The target is a primase from Propionibacterium freudenreichii, or possibly one domain of it. The binder is a 114-residue nanobody, with binding loops CDR1, CDR2 and CDR3.

Target sequence: MTEPTMYAVARAPRKESKVWVNGSMTWDEIIEVVRHPAGHKECGCWLFGTLMRDPLTGEVYRRKTTILSRSAVLLDADAAWPDLPDKVLALGVRCLVHSTWRSRPEAPRYRIIIPLSRPVTPDEYTIIAGKLIRQLGTEQFDQTCADPIQFSFLPSNNRRWNDYEIYEGADAC

Starting binder: QVQLQESGGGLVQAGGSLRLSCAASGSSISNLQAGWYRQAPGKQREFVAISKGEATLYAGSVKGRFTISRDNAKNTVYLQMNSLEPEDTAVYYCNVYLGKEYYWGQGTQVTVSA

Backbone model:
Amino acid sequence: MTEPTMYAVARAPRKESKVWVNGSMTWDEIIEVVRHPAGHKECGCWLFGTLMRDPLTGEVYRRKTTILSRSAVLLDADAAWPDLPDKVLALGVRCLVHSTWRSRPEAPRYRIIIPLSRPVTPDEYTIIAGKLIRQLGTEQFDQTCADPIQFSFLPSNNRRWNDYEIYEGADAC
Amino acid sequence: QVQLQESGGGLVQAGGSLRLSCAASGSSISNLQAGWYRQAPGKQREFVAISKGEATLYAGSVKGRFTISRDNAKNTVYLQMNSLEPEDTAVYYCNVYLGKEYYWGQGTQVTVSA
């Protein structure tokens, strides 16, 4: 028996929030959040990493200079091709892909979460995320997608327009 | 802003060919993702083909028979449809992705008779 791997996850209630909360989650806990999307958009924010505590205020802020590390690659594909989930699963690594609020069959949109084997620095993150974006197809992602400061909203689904899609990949054995 | 107009649809016998055109105005589409989709009566709109730069992707049901291409000088995207089957009968729509939004044409009818 081994203890489950913990991934650093910072959270905030809204995109405008100045103060964030550092925490950690197992992969199963992350999967559980993704499996239960909210029925409304902008239902909170998360970033897979650790943010530095400001020594003067004692509070945790999300700024370019306060990203201590990243624990997972988080990619936002607003112009996804229909085969993107298949391509991510074909990487043969632990991963999650889920559709987002505005996703439609003819205009798919996905978020991708790929946990890292260890925490990485912001510079390492930019390189790793950039390589993944190139492998998956650069045109599907925003030009800022590999920036270490990037967060996403917690999963949500607009049931009026689409079914929620979720794809779970495991390490190849 | 971009406006799209499809043309080239019509009636054709099984085994025949058609070439659809999607002419764009208002913006250049040479660097944009462009795609073709189709909708048969009573069905959801489904993916047919996507192009961006040199990259292309086709639905499995049309791979080998359909070819997406571009003429950037004419600001136009094409869909060459060969070996047509009755199951290809649908309204065909083109789209482009610009400014985080998809823009669609009004569609062109393709009817393949047995």
């Amino acid at each position: 028996m081994t203890e489950p791997t913990m991934y650093a996850v910072a959270r905030a209630p809204r995109k405008e929030s100045k103060v964030w909360v550092n925490g950690s989650m197992t992969w199963d806990e992350i999967i559980e959040v993704v499996r239960h999307p909210a029925g409304h958009k902008e239902c909170g924010c998360w970033l897979f990493g650790t943010l530095m505590r400001d020594p003067l205020t004692g509070e945790v802020y999300r700024r370019k200079t306060t990203i201590l590390s990243r624990s997972a690659v988080l990619l936002d594909a607003d112009a996804a091709w229909p085969d993107l989930p298949d391509k991510v699963l074909a990487l043969g690594v632990r991963c999650l892909v889920h559709s987002t609020w505005r996703s439609r069959p003819e205009a798919p949109r996905y978020r991708i979460i790929i946990p890292l084997s260890r925490p990485v620095t912001p510079d390492e993150y930019t390189i790793i995320a950039g390589k993944l974006i190139r492998q998956l197809g650069t045109e599907q992602f925003d030009q800022t997608c590999a920036d270490p400061i990037q967060f996403s909203f917690l999963p949500s689904n607009n049931r009026r327009w689409n079914d929620y899609e979720i794809y779970e990949g495991a390490d190849a054995c | 802003q971009v406006q799209l107009q499809e043309s080239g649809g019509g009636l054709v016998q099984a085994g025949g060919s058609l070439r659809l055109s999607c002419a764009a105005s208002g913006s250049s589409i040479s660097n944009l993702q462009a795609g073709w989709y189709r909708q048969a009566p009573g069905k959801q709109r489904e993916f047919v083909a996507i192009s961006k730069g040199e990259a292309t992707l086709y639905a499995g049901s049309v791979k080998g028979r359909f070819t997406i291409s571009r003429d950037n000088a004419k600001n136009t995207v094409y869909l060459q449809m060969n070996s047509l089957e009755p199951e290809d009968t649908a309204v065909y729509y083109c789209n482009v992705y610009l400014g985080k939004e998809y823009y669609w044409g009004q569609g062109t009818q393709v009817t393949v008779s047995a």

Both chains are numbered sequentially, not by an antibody scheme. The target site consists of loop residues D78 to D83, P105 to A107, F141, D142 and W161, plus helical E139 and Q140.

All structures and binding effects here are computed estimates, not measurements. Each variant is built on and compared with the best design so far, called the reference. Initially this is the starting binder, which the model cannot place reliably on the target.

Is this binder predicted to be improved by L57R?

Prediction: It appears not; binding worsens. The edit replaces a hydrophobic CDR2 leucine with a long, positively charged arginine. Neither version has a dependable placement, so contacts cannot explain the decline.

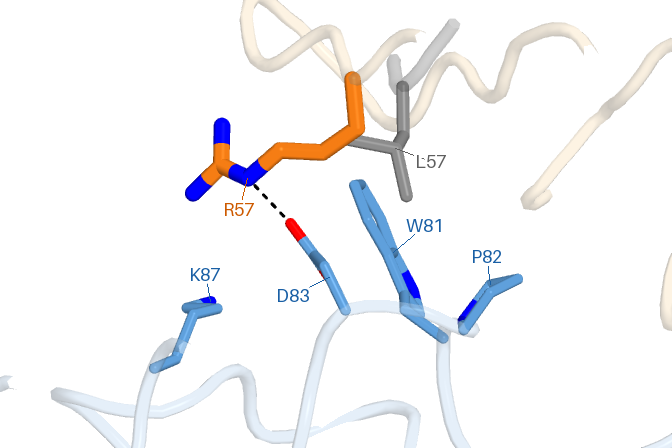
Binder edit L57R with target W81, P82, D83 and K87, the old side chain in gray, the new in orange and target residues in blue. In every panel, a dashed line is a polar contact in that particular model; a bond that most other predictions lack is treated as absent in the text.

Is the interaction with the target likely to be reinforced by I50V+K52D+L57F?

Prediction: No, likely undermined. In CDR2, position 50 shrinks, 52 turns from positive to negative, and 57 becomes aromatic. The pose stays uncertain, and no single edit can be blamed.

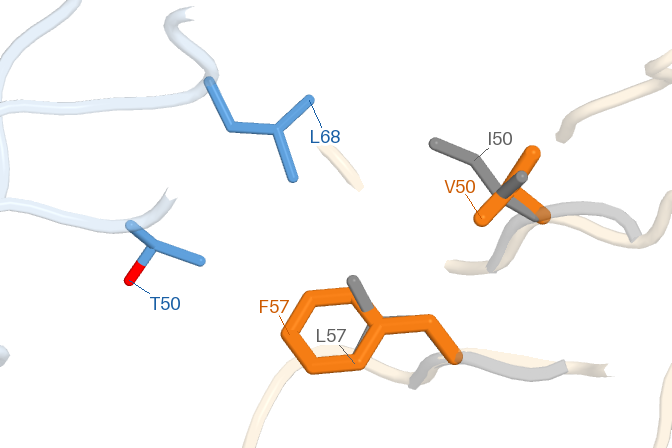
L57F and I50V with target T50 and L68, the old binder overlaid on the new pose.

Weaker or stronger in the model: the binder with Y102W?

Prediction: Weaker. Tryptophan puts a larger ring system into CDR3, but no trustworthy contacts emerge to account for the result.

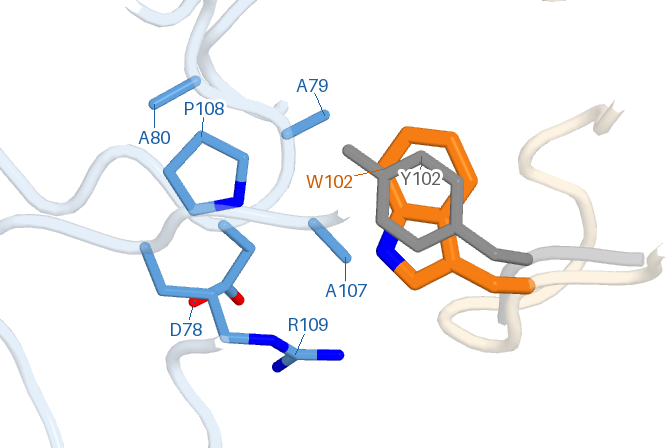
Y102W with target D78, A79, A80, A107, P108 and R109.

Does L32A+A34V+L57F leave the target bound more firmly than the reference is predicted to hold it?

Prediction: No, less firmly. CDR1 loses bulk at 32 and gains some at 34, while CDR2 takes a ring at 57. The binder remains unsettled, and the three effects cannot be separated.

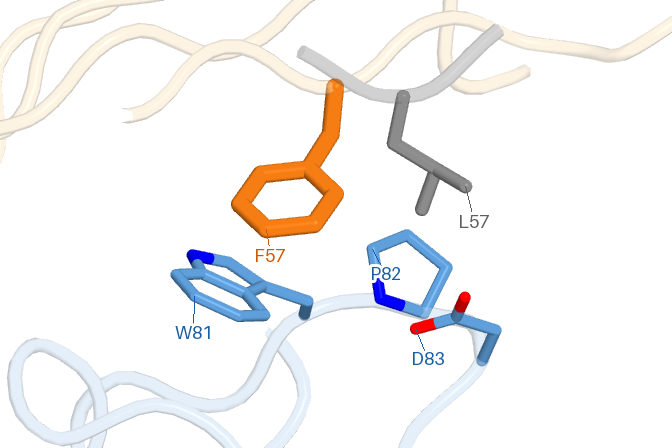
L57F with target W81, P82 and D83.

Does Y102V improve the modelled binder?

Prediction: It appears not; binding worsens. A small, branched valine replaces the CDR3 tyrosine, again without a reliable pose. Neither enlarging nor shrinking this side chain has helped.

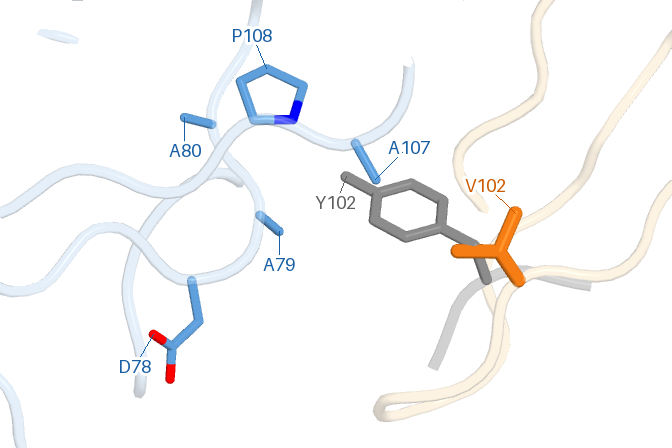
Y102V with target D78, A79, A80, A107 and P108.

Is the interaction likely to be reinforced by K100W?

Prediction: No, likely undermined. CDR3 trades a flexible, positive lysine for a bulky, neutral ring. Losing the charge could matter against an acidic site, though no dependable contacts show this.

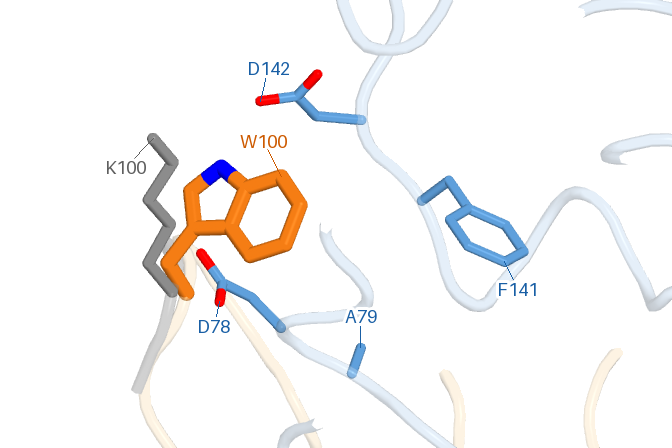
K100W with target D78, A79, F141 and D142.

Weaker or stronger, as computed: the binder with A55Y+L57D+E101Q?

Prediction: Weaker. CDR2 gains a ring and a negative charge, while CDR3 loses a negative charge. With the placement still doubtful, the cause is unresolved.

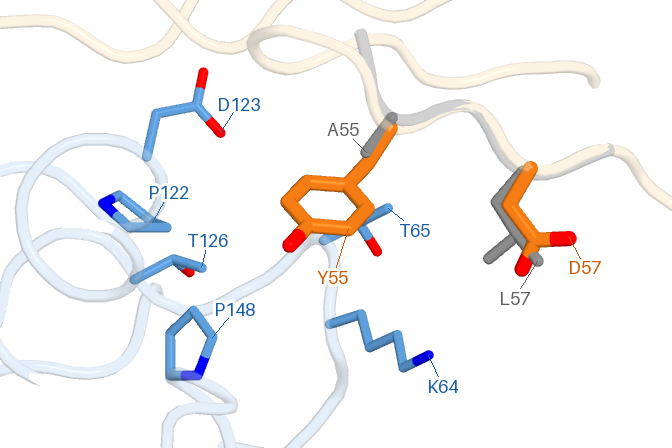
A55Y and L57D with target K64, T65, P122, D123, T126 and P148, the old binder overlaid on the new pose.

Is the target expected to be held more firmly with L57H than by the reference?

Prediction: No, less firmly. Histidine, like arginine, makes this CDR2 position more polar. Both results would fit a preference for leucine's hydrocarbon surface, but neither provides a credible pose to confirm it.

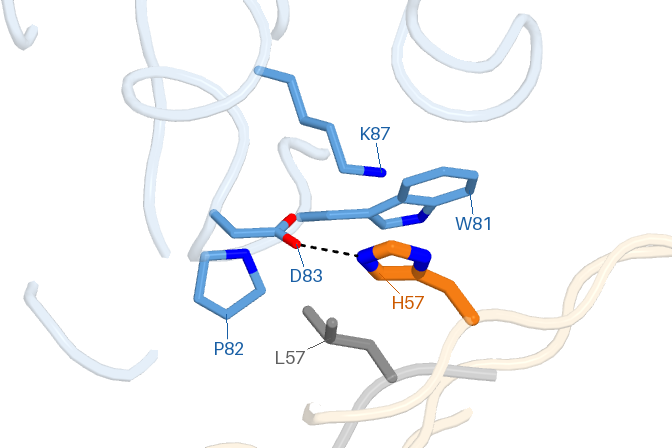
L57H with target W81, P82, D83 and K87.

Is this binder predicted to be improved by A55Y+L57D+L98R?

Prediction: It appears not; binding worsens. The earlier pair of CDR2 edits now accompanies a hydrophobic-to-positive change in CDR3. The pose remains unreliable, and the pair, never tested alone, cannot be singled out.

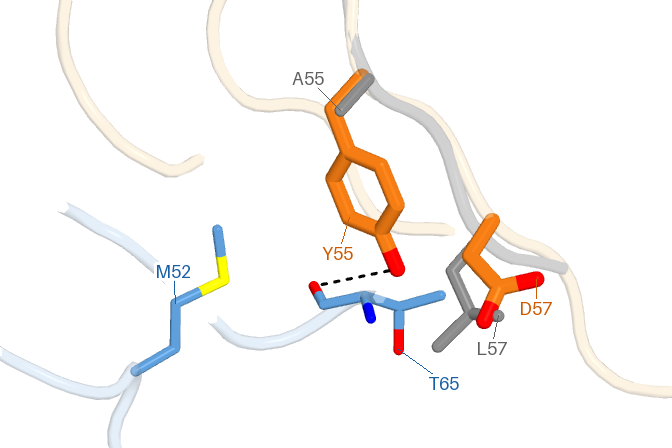
A55Y and L57D with target M52 and T65, the old binder overlaid on the new pose.

Is the interaction likely to be reinforced by Y102F?

Prediction: No, likely undermined. This CDR3 edit removes only a hydroxyl. Tyrosine thus outperforms tryptophan, valine and phenylalanine here, for reasons the uncertain poses do not reveal.

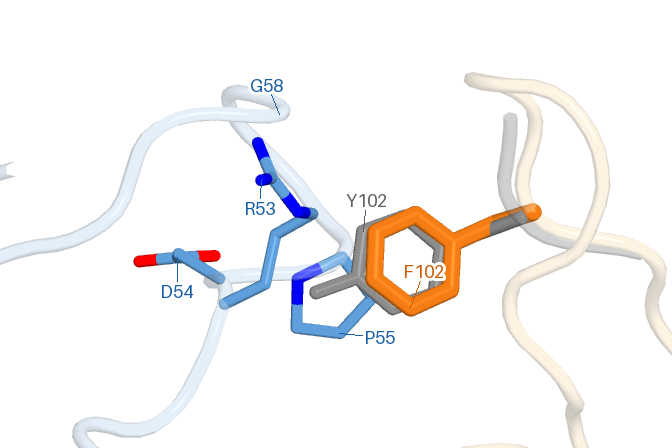
Y102F with target R53, D54, P55 and G58, the old binder overlaid on the new pose.

Weaker or stronger in the model: the binder with Y97F?

Prediction: Stronger. The binder now takes a well-defined position, with F97 of CDR3 resting against target D78 and A79. Tyrosine's hydroxyl is costly to bury without a hydrogen-bond partner, so a plain ring may fit this spot better. The same chemical change hurts at binder position 102, which shows how much the surroundings matter. Y97F is kept in the new reference.

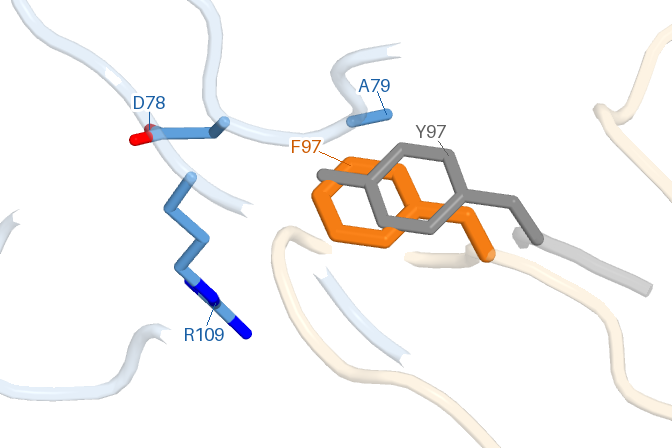
Y97F with target D78, A79 and R109.

Is the target expected to be held more firmly with K52Y than by the reference?

Prediction: No, far less firmly. In the reference, K52 of CDR2 lies against target E139 and hydrogen-bonds to its backbone. With tyrosine, the whole placement becomes unreliable. A flexible, positive chain presumably suits this acidic neighbor better than a rigid, neutral ring.

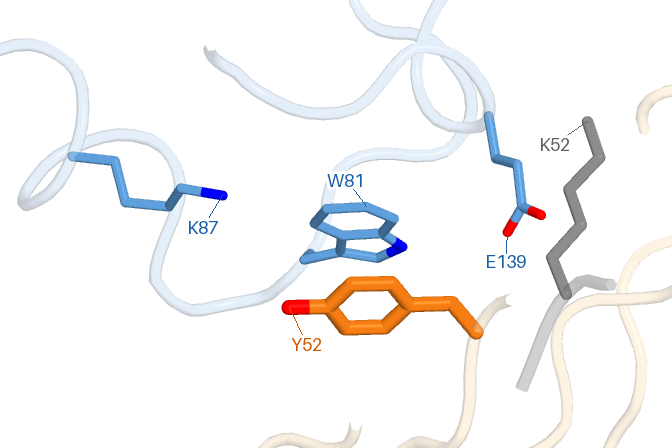
K52Y with target W81, K87 and E139.

Does Q33R improve the modelled binder?

Prediction: It appears so. Q33 of CDR1 hydrogen-bonds to target W81, whereas R33 bonds to the backbone of target A79 and leans on that residue. Arginine's reach and multiple hydrogen-bond donors plausibly suit this loop.

Other contacts shift too. Binder L57 now touches target P82, while binder A55 leaves target W81. Binder Y37 and K52 lose their hydrogen bonds to the backbones of target E106 and E139, respectively. The design gains overall, so those two bonds seem dispensable. Q33R joins Y97F in the reference.

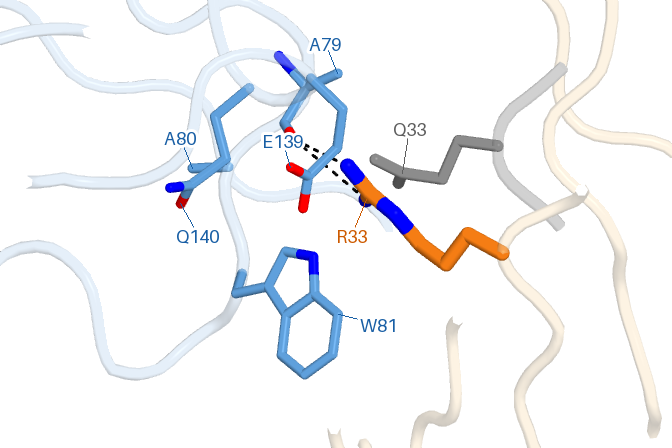
Q33R with target A79, A80, W81, E139 and Q140.

Is the interaction likely to be reinforced by R33S?

Prediction: No, likely undermined, and severely. Arginine's hold on target A79 goes, and with it any dependable pose. Serine can form hydrogen bonds but is probably too short to reach from CDR1. The order of arginine, then glutamine, then serine suggests that length matters, perhaps together with charge.

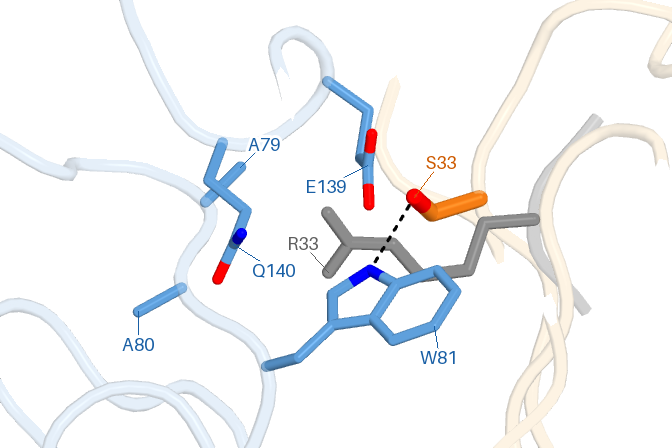
R33S with target A79, A80, W81, E139 and Q140.

Weaker or stronger, as computed: the binder with S30R+A34V+K100R?

Prediction: Stronger. Binder positions 30 and 34, in CDR1, make no lasting target contact before or after. In CDR3, K100 forms a salt bridge with target D142, whereas R100 forms one with target D78 and hydrogen-bonds to the backbone of target E139. Binder F97 also gains contact with that glutamate.

Arginine's broad, charged tip can serve two partners at once, making K100R a plausible contributor. No variant isolates it, however, and the CDR1 edits could act indirectly through loop shape or overall charge. All three enter the reference.

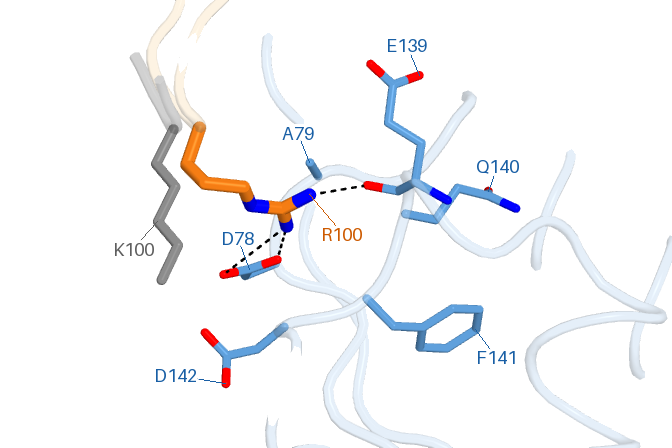
K100R with target D78, A79, E139, Q140, F141 and D142.

Is the target expected to be held more firmly with I50S+K52H+Y102A than by the reference?

Prediction: No, far less firmly. In the reference's CDR2, I50 sits against target W81 and P82, and K52 against target W81 and E139. Y102 of CDR3 covers target A107. The edits shorten all three side chains and remove most of the charge at 52, and the model can no longer place the binder reliably. Lost hydrophobic contact is a reasonable inference, though each edit's share is unknown.

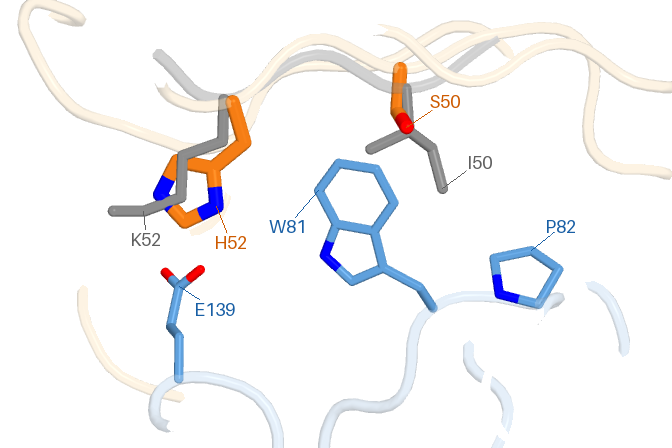
K52H and I50S with target W81, P82 and E139, the variant overlaid on the earlier design's pose.

Is this binder predicted to be improved by I50L+S51T+Y102E?

Prediction: It appears not; binding worsens sharply, and the pose becomes uncertain. Leucine rearranges the branching of binder I50, which meets target W81 and P82. Threonine adds a methyl to binder S51, which only grazes target W81. Glutamate replaces the ring beside target A107 with a negative charge, possibly unwelcome at this acidic site. Any of the three could be responsible.

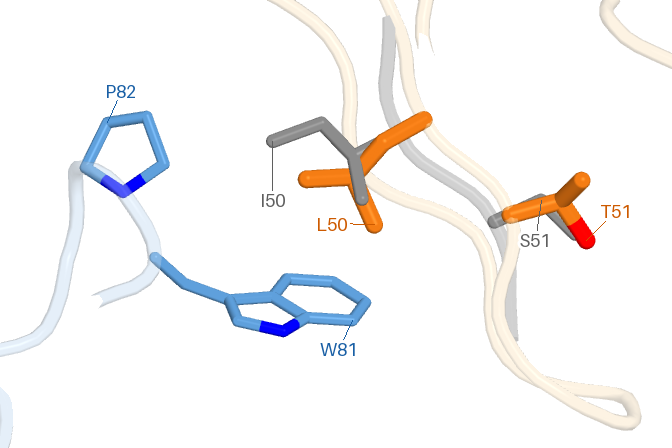
I50L and S51T with target W81 and P82, the variant overlaid on the earlier design's pose.

The best design overall carries S30R+Q33R+A34V+Y97F+K100R. It is predicted to bind far better than the start, with an interface modelled at high confidence.

Final binder: QVQLQESGGGLVQAGGSLRLSCAASGSSIRNLRVGWYRQAPGKQREFVAISKGEATLYAGSVKGRFTISRDNAKNTVYLQMNSLEPEDTAVYYCNVFLGREYYWGQGTQVTVSA

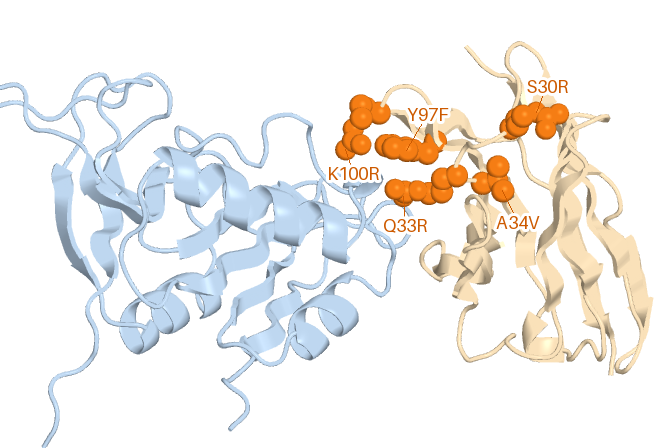
The whole final complex, with the target in pale blue, the binder in pale orange and side chains that differ from the start as orange spheres.

For this target, the predictions favor long, positive side chains facing its acidic residues. Binder R33 forms a salt bridge with target E139, hydrogen-bonds to the backbone of target A79 and lies along target W81. Binder R100 engages target D78 and the E139 backbone, while binder K52 rests against target W81 and E139.

They also favor hydrophobic contact beside those charges: binder F97 against target A79 and E139, binder I50 and L57 over target W81 and P82 (the leucine also reaching D83), and binder Y102 at target A107. The nanobody framework contributes as well, although no edit tests it. Its F47 meets target P82, its Y37, R45 and W104 meet target E106, and its Q44 touches target P105 and hydrogen-bonds to the backbone of target W161.

In the binder, the predictions argue most clearly against serine at 33, tyrosine at 52 and the extra hydroxyl at 97. With less structural support, they also discourage polar residues at 57, tryptophan at 100 and replacing Y102. Changing I50 looks risky, but that evidence comes only from combined edits.